Designing a minibinder for a Winogradskyella DUF4352 domain-containing protein

The surface this binder covers is made mostly of beta strands, with aromatic and aliphatic side chains lying among lysines and arginines. It belongs to a DUF4352 domain-containing protein from Winogradskyella. All structures and binding effects here are computed, not measured, and may be mistaken.

Target sequence (possibly one domain of the protein): MKYIFIVIFLFPLTISSQEKYERKFYELSERIDFKIISYSKSKMVDVGTTGGGGTVYEKAKKGYKSIFIWFKIKNKTDEKIVFDLRQFQVVDEDLNVYDAYLCAGNGLNMNDCENYEFKIKPNKGRQARIYFQPQIPKETKLKYLRVKGNDLIEF

Starting binder, 93 residues: DERIEVKEISESREDDKIIVDLELNKNGKKHTVRVVIDPDSGSVVAEFLDGSSRPTEVSPIDDDDLIMVEVSVRLPDDEDPEVFFFNFFLPKD

Computed backbone of the complex, before any changes:
């Protein structure tokens, strides 16, 4: 009689239990926490900056809104880190996925996150304002914040 | 397809208040909105400097070392003005 011993080396499932949205820091890793300071569907789309330091807003298409999230990303380590903001995605109630496309500055200051590389000093937090594309139908609700393919926060 | 450009033209601190003047530019027409923030009380007031009485609404969101101010305005020289929303960040210090 033959017994088959199956050793399943699962990676520990990072069972990322979905958490409901709260304005608090969530642990992304041992090195990084993040906070969603606010989120909205905006009638205005940040379409970039001028050479004179102004921010240009354009009205969203009729029947649509732009997804906007204000993050703070905290470096818990004693060394500088680089965080790729494109790790963030939004998922709507119909499971459509929205990608980061514009890292707006703090509205009135320059922001160098056009490369999506977010440099964060040791033991500091840095905020980012991120617009997502495409525009969402105005009636459609946001469902999840997705990070590295995991739906971590339910809105 | 209407665009509005928002530009900070000054920021000062007086009597523990933060005063920010914003230039709003739509189709070459410029308006200045003054935003006065009291970081201790969280009070925020905004007004057009040209004396316009058009409604201006501001909503501060406080965080550790920053204040986000969301501003909604109706431009005074639009025949059928729509509300424009924008936000900006200021250090508390």

At the outset, the binder's first strand makes backbone hydrogen bonds with target Thr55 and Tyr57. Its seventh strand lays phenylalanines on target Met44, Tyr57, Trp70 and Leu108, while its Asp63 and Asp64 meet target lysines. Every substitution is in the binder. Each variant is built on and compared with the current lead, initially the starting design, and its substitutions carry forward only if it takes the lead.

1. Q: What do glutamate 2 to aspartate and glutamate 5 to valine do? A: Computed binding goes up, and this variant becomes the current lead. In a loop, Asp2 rests against target Lys59, which the glutamate only grazes. On strand 1, Val5 gives up a hydrogen bond to target Thr50 but packs against both Thr50 and Gly54. Valine's preference for strands may help, though either substitution could be responsible.

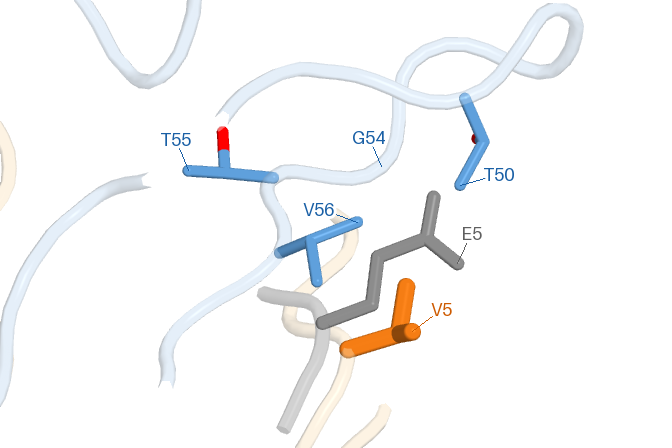
Glutamate 5 to valine beside target Thr50 and Gly54, with the old side chain gray, the new one orange and target residues blue. These views use one predicted model apiece and draw its polar contacts as dashes; the text goes by what most predictions agree on, which may be fewer bonds.

2. Q: How do isoleucine 4 to methionine, asparagine 87 to serine and phenylalanine 89 to tryptophan fare? A: The variant is a poorer predicted binder. Met4 keeps the backbone bond to target Tyr57. On strand 7, Ser87 still bonds to target Arg129 but loses its own backbone bond to Tyr57, while Trp89 contacts target Trp70 and Asn106 without reaching Gly107. The three effects cannot be separated here.

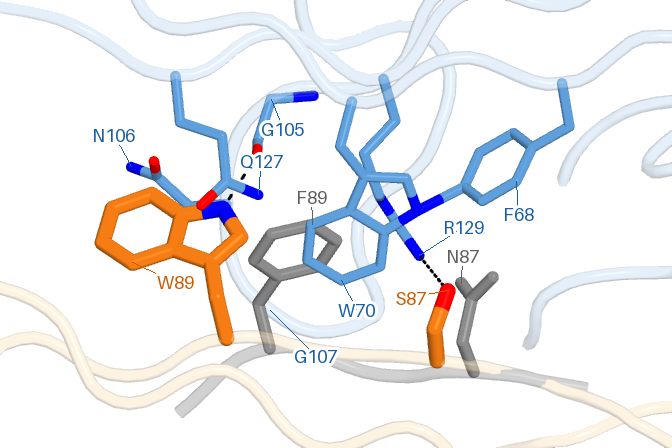
Phenylalanine 89 to tryptophan and asparagine 87 to serine, near target Trp70, Asn106 and Arg129.

3. Q: What about isoleucine 4 to methionine with valine 83 to lysine? A: The pair is predicted to be neutral, so the lead stands. Position 4 bonds to target Tyr57 through its backbone, which methionine supplies equally well. Loop position 83 loses only a glancing contact with target Met44.

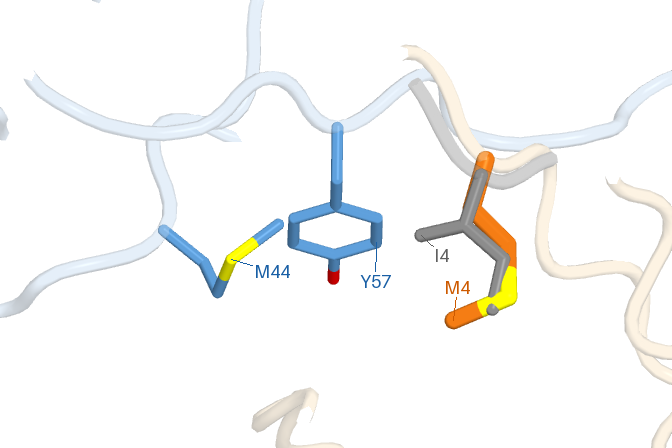
Isoleucine 4 to methionine, with target Met44 and Tyr57.

4. Q: What follows from methionine 68 to leucine and arginine 74 to threonine? A: They are predicted to be beneficial together, and both are kept. Leu68, on strand 6, preserves a hydrophobic contact with target Trp70, and loop position 74 has no lasting contact in either form. Elsewhere, binder Glu8 and Leu22 now meet target Leu108, and binder Asn87 hydrogen bonds to target Trp70, although a backbone bond to target Arg23 disappears. The gain may reflect a resettling of the interface.

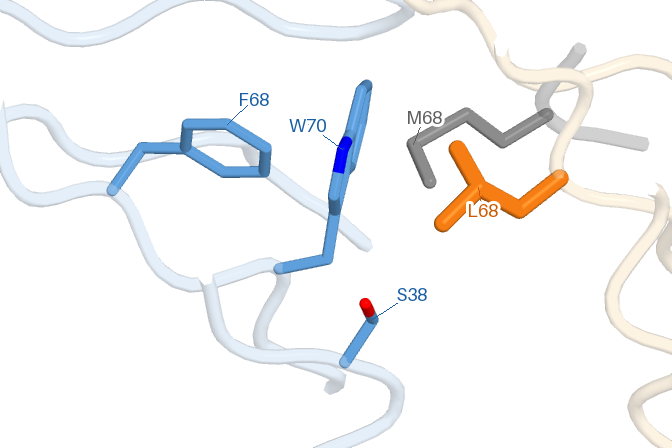
Methionine 68 to leucine, with target Ser38, Phe68 and Trp70.

5. Q: What happens with leucine 22 to isoleucine and aspartate 63 to glycine? A: Computed binding goes down sharply. On strand 2, residue 22 loses touch with target Leu108. On strand 5, glycine gives up the aspartate's salt bridge to target Lys35 and its packing against Ile37, and binder Asn87 also parts from target Trp70. Losing the charge and loosening a strand are plausible causes.

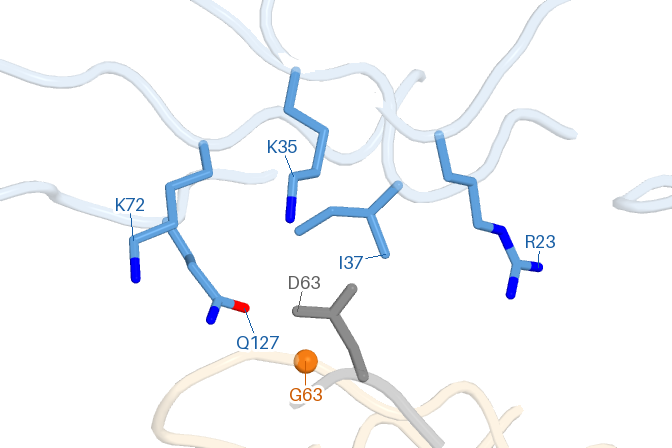
Aspartate 63 to glycine, with target Lys35, Ile37 and Gln127.

6. Q: What is the effect of glutamate 8 to isoleucine plus asparagine 87 to serine? A: The combination is predicted to be deleterious. Ile8, on strand 1, only brushes target Leu108, where the glutamate packs. Ser87 retains hydrogen bonds to target Trp70 and Arg129 but no longer packs against the rings of Phe68 and Trp70, suggesting that serine is too small.

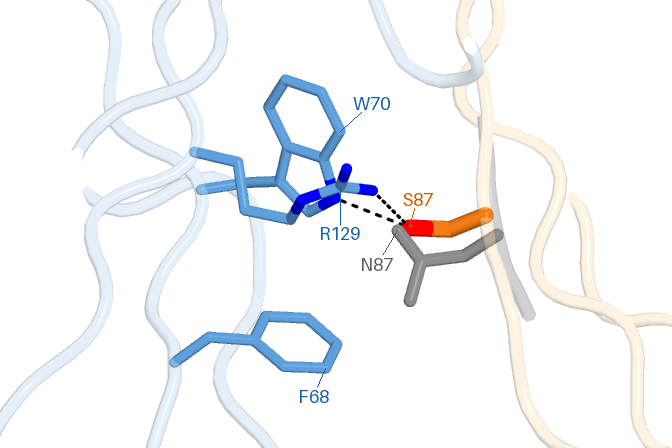
Asparagine 87 to serine, with target Phe68, Trp70 and Arg129.

7. Q: How does the lead respond to isoleucine 4 to lysine and aspartate 65 to lysine? A: The result is a far poorer predicted binder. In the lead, Ile4 lies against target Tyr57, and loop residue Asp65 sits near target Lys72. The variant cannot be placed reliably, so its contacts are unknown, but extra positive charge may suit this lysine-rich surface badly.

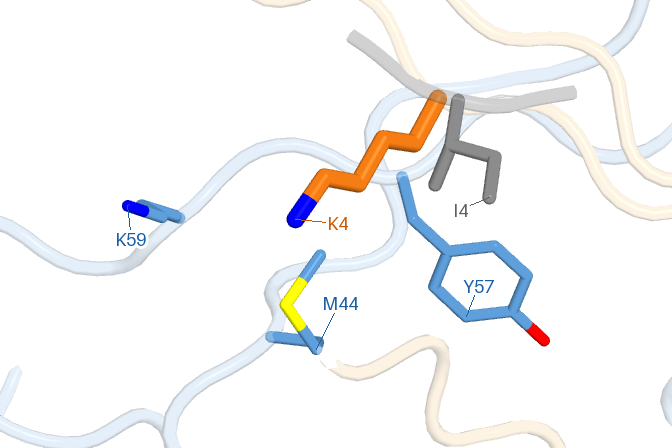
Isoleucine 4 to lysine, overlaid on the earlier design's pose, with target Met44, Tyr57 and Lys59.

8. Q: What comes of aspartate 63 to glutamate and asparagine 87 to serine? A: Computed binding goes down. Glu63 preserves the contacts with target Lys35 and Ile37, though binder Asp64 loses its salt bridge to that lysine. Ser87 keeps only a hydrogen bond to target Trp70, shedding the aromatic packing and the bonds to target Arg129. Serine's recurrence in poorer variants casts suspicion on it.

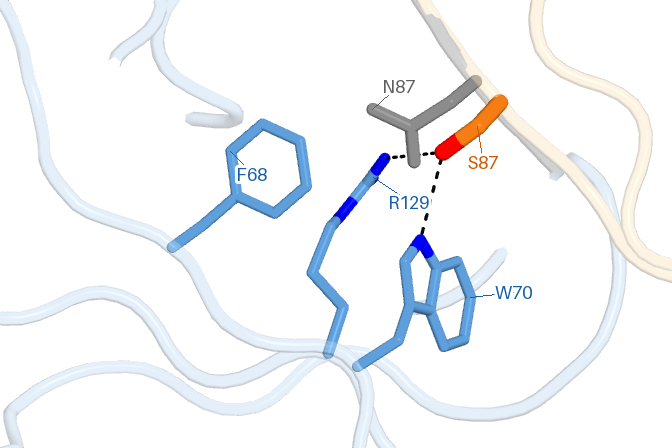
Asparagine 87 to serine, among target Phe68, Trp70 and Arg129.

9. Q: And glutamate 82 to serine with asparagine 87 to isoleucine? A: This pair is predicted to be strongly deleterious. In its loop, uncharged Ser82 forfeits the salt bridge to target Lys59. Ile87 still packs against target Phe68 and Trp70 but makes no hydrogen bonds to Trp70 or Arg129. Either polar loss could matter.

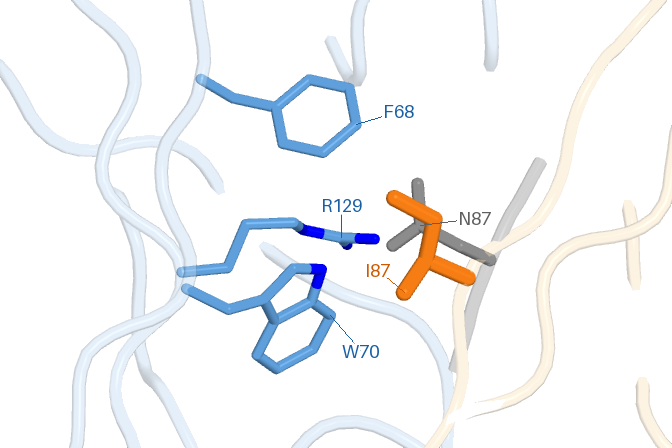
Asparagine 87 to isoleucine, with target Phe68, Trp70 and Arg129.

10. Q: What do leucine 22 to arginine and aspartate 64 to glutamate bring? A: They give a poorer predicted binder. The longer Glu64 reaches from its loop to target Lys72 as well as Lys35, but binder positions 22 and 8 both come away from target Leu108. The added salt bridge apparently cannot offset the lost packing.

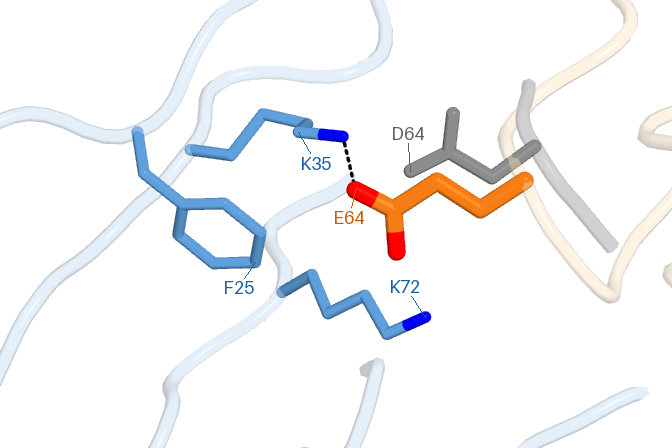
Aspartate 64 to glutamate, with target Lys35 and Lys72.

11. Q: What results from aspartate 2 to glutamate and phenylalanine 84 to leucine? A: Computed binding goes down steeply. The restored Glu2 gains a backbone bond to target Lys59, and Leu84, on strand 7, still touches target Met44. These local contacts do not explain the drop. Farther off, binder Asp64 loses its salt bridge to target Lys35, and binder Phe89 its backbone bond to target Asn106.

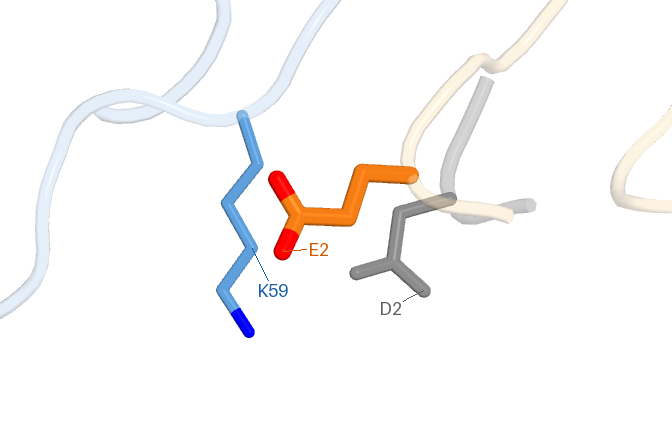
Aspartate 2 to glutamate, beside target Lys59.

12. Q: How do isoleucine 61 to glutamate and phenylalanine 85 to lysine fare? A: The variant is a much poorer predicted binder, with no dependable model of the complex. In the lead, Ile61 on strand 5 skims target Arg23, Ile37 and Ser38, while Phe85 on strand 7 meets target Phe68. Charges at these hydrophobic positions may disturb the interface or the binder's own fold.

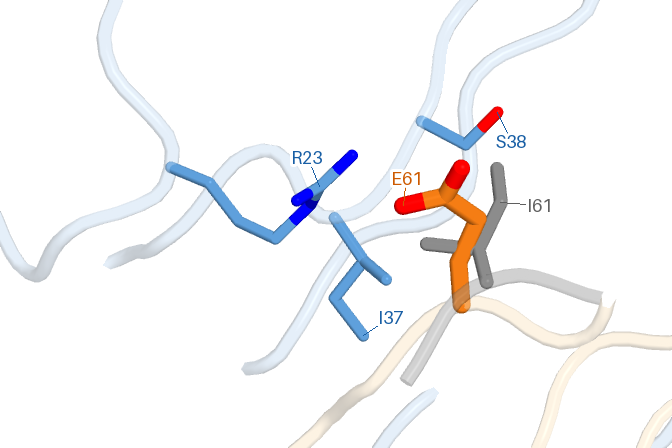
Isoleucine 61 to glutamate, overlaid on the earlier design's pose, with target Arg23, Ile37 and Ser38.

13. Q: What about glutamate 82 to aspartate, phenylalanine 85 to valine and phenylalanine 89 to tryptophan? A: Computed binding goes up, and all three join the current lead. Asp82 holds the salt bridge to target Lys59, while Val85 lets go of target Phe68. Trp89 stays on target Trp70, trades packing against Ile37 and Gln127 for Asn106, and adds a hydrogen bond to the backbone of target Gly105. Tryptophan's ring can donate such a bond, but it also appears in the poorer variant 2, so any benefit may depend on context.

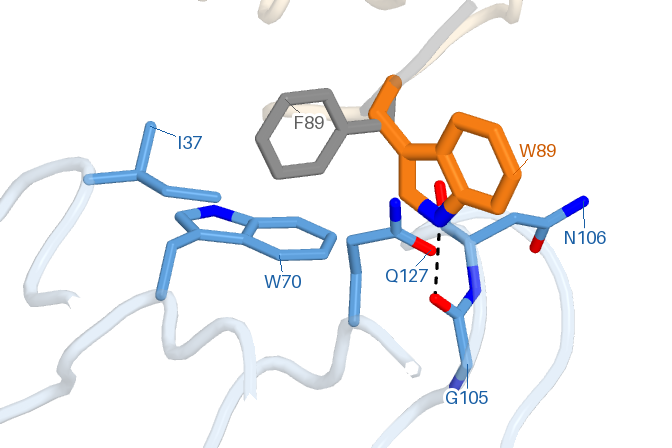
Phenylalanine 89 to tryptophan, with target Trp70, Gly105 and Asn106.

14. Q: What follows from valine 6 to aspartate, isoleucine 61 to methionine and phenylalanine 84 to glutamine? A: The set is predicted to be highly deleterious, and no trustworthy bound arrangement emerges. In the lead, Val6 on strand 1 packs against target Tyr57, and Phe84 against target Met44. Making both polar probably weakens this hydrophobic patch, though Met61 may contribute.

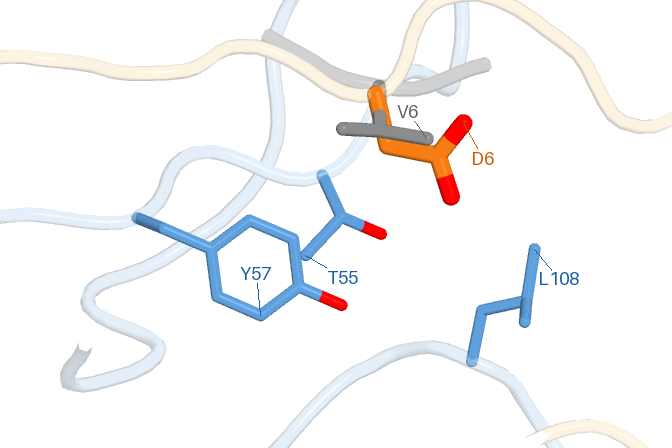
Valine 6 to aspartate, with target Thr55, Tyr57 and Leu108.

15. Q: What happens with arginine 3 to leucine and valine 5 to glutamate? A: Computed binding goes down. Loop residue Leu3 still lies on target Val56 and Glu58 but cannot form arginine's salt bridge with Glu58. Glu5 bonds to the backbone of target Gly54 and leaves Thr50. Both substitutions make the binder more negative near a target glutamate, which may be unfavorable.

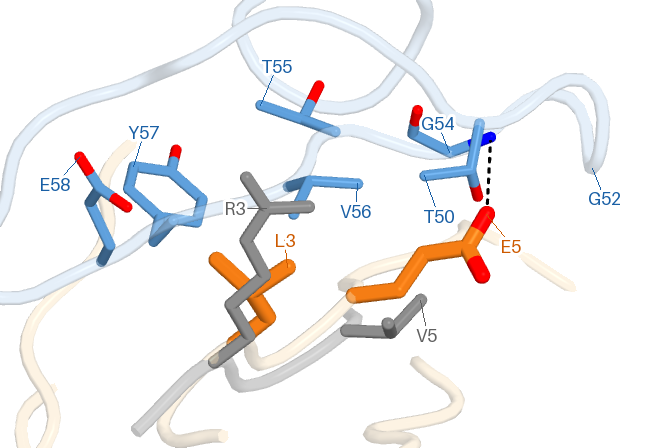
Valine 5 to glutamate and arginine 3 to leucine, near target Thr50, Gly54, Val56 and Glu58.

16. Q: What is the effect of valine 6 to glutamate and phenylalanine 84 to histidine? A: This is a poorer predicted binder. The contacts with target Thr55, Tyr57 and Met44 persist, and binder Asp82 even gains a salt bridge to target Lys43. Contacts alone leave the decline unexplained, but burying more polar side chains may carry a cost.

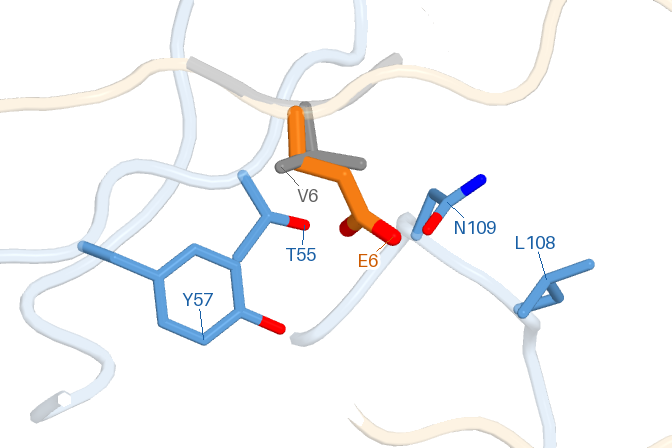
Valine 6 to glutamate, with target Thr55, Tyr57 and Leu108.

17. Q: What comes of serine 59 to threonine and leucine 66 to aspartate? A: Computed binding goes down by a wide margin. Position 59, on strand 5, has no persistent target contact either way. On strand 6, Asp66 replaces packing against target Gln127 with a hydrogen bond. Binder Asp64 and Asp65 lose their salt bridges, although Asp63 gains one to target Lys72. Another carboxylate may unsettle this already acidic stretch.

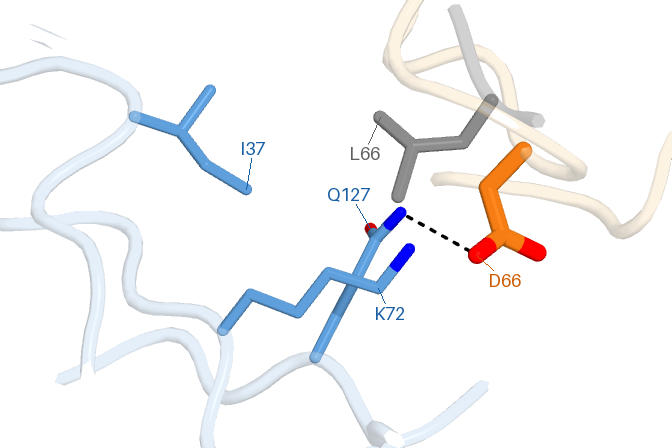
Leucine 66 to aspartate, with target Ile37, Lys72 and Gln127.

18. Q: What do leucine 22 to isoleucine and proline 39 to valine do? A: The variant is a better predicted binder and takes the lead. Ile22 this time stays against target Leu108, and loop position 39 remains without a stable contact. Binder Asp82 gains a salt bridge to target Lys43, and binder Trp89 reaches target Gln127. Binder Asn87 exchanges its side-chain bonds to target Trp70 and Arg129 for a backbone bond to Tyr57. The benefit seems indirect, and it points to glycine as the likelier problem in variant 5.

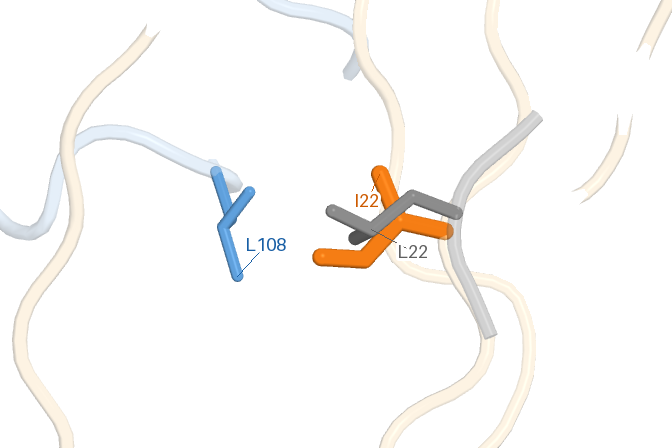
Leucine 22 to isoleucine, beside target Leu108.

Variant 18 is the best design overall, a far better predicted binder than the start, with a confidently modelled interface. It combines the substitutions of variants 1, 4, 13 and 18.

Final binder: DDRIVVKEISESREDDKIIVDIELNKNGKKHTVRVVIDVDSGSVVAEFLDGSSRPTEVSPIDDDDLILVEVSVTLPDDEDPDVFVFNFWLPKD

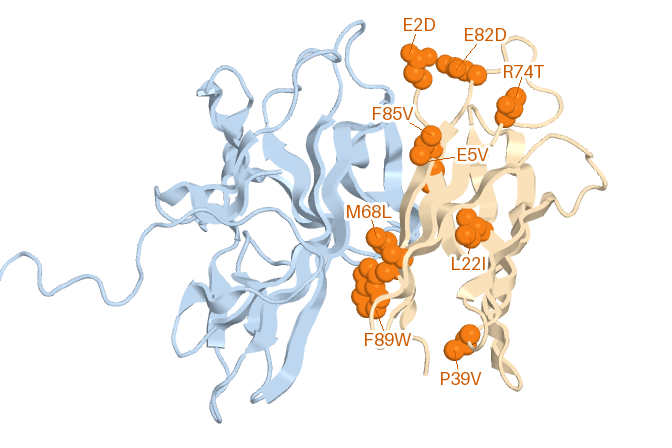
The whole final complex, with the target pale blue, the binder pale orange and side chains that differ from the start as orange spheres.

Because substitutions always come in groups, the target's preferences at single positions are inferences. The predictions favor a binder strand whose backbone, at positions 4 and 6, pairs with target Tyr57 and Thr55, with valines at 5 and 6. They also favor hydrophobic cover: Phe84 and Phe86 over target Met44 and Tyr57, Ile22 and Phe88 on target Leu108, Leu66 on target Gln127, and Leu68 and Trp89 on target Trp70. At binder position 87 they favor asparagine, which combines packing against the target's aromatic rings with hydrogen bonding, if only through its backbone in the final design.

Around this core, the predictions favor complementary charges: binder Arg3 opposite target Glu58, aspartates 63 to 65 opposite target Lys35 and Lys72, and an acid at 82 opposite target Lys43 and Lys59. They disfavor variants with serine or isoleucine at 87, glycine at 63, lysine at 65, a replacement for Phe84, or charges at the hydrophobic positions 4, 6, 22, 61, 66 and 85.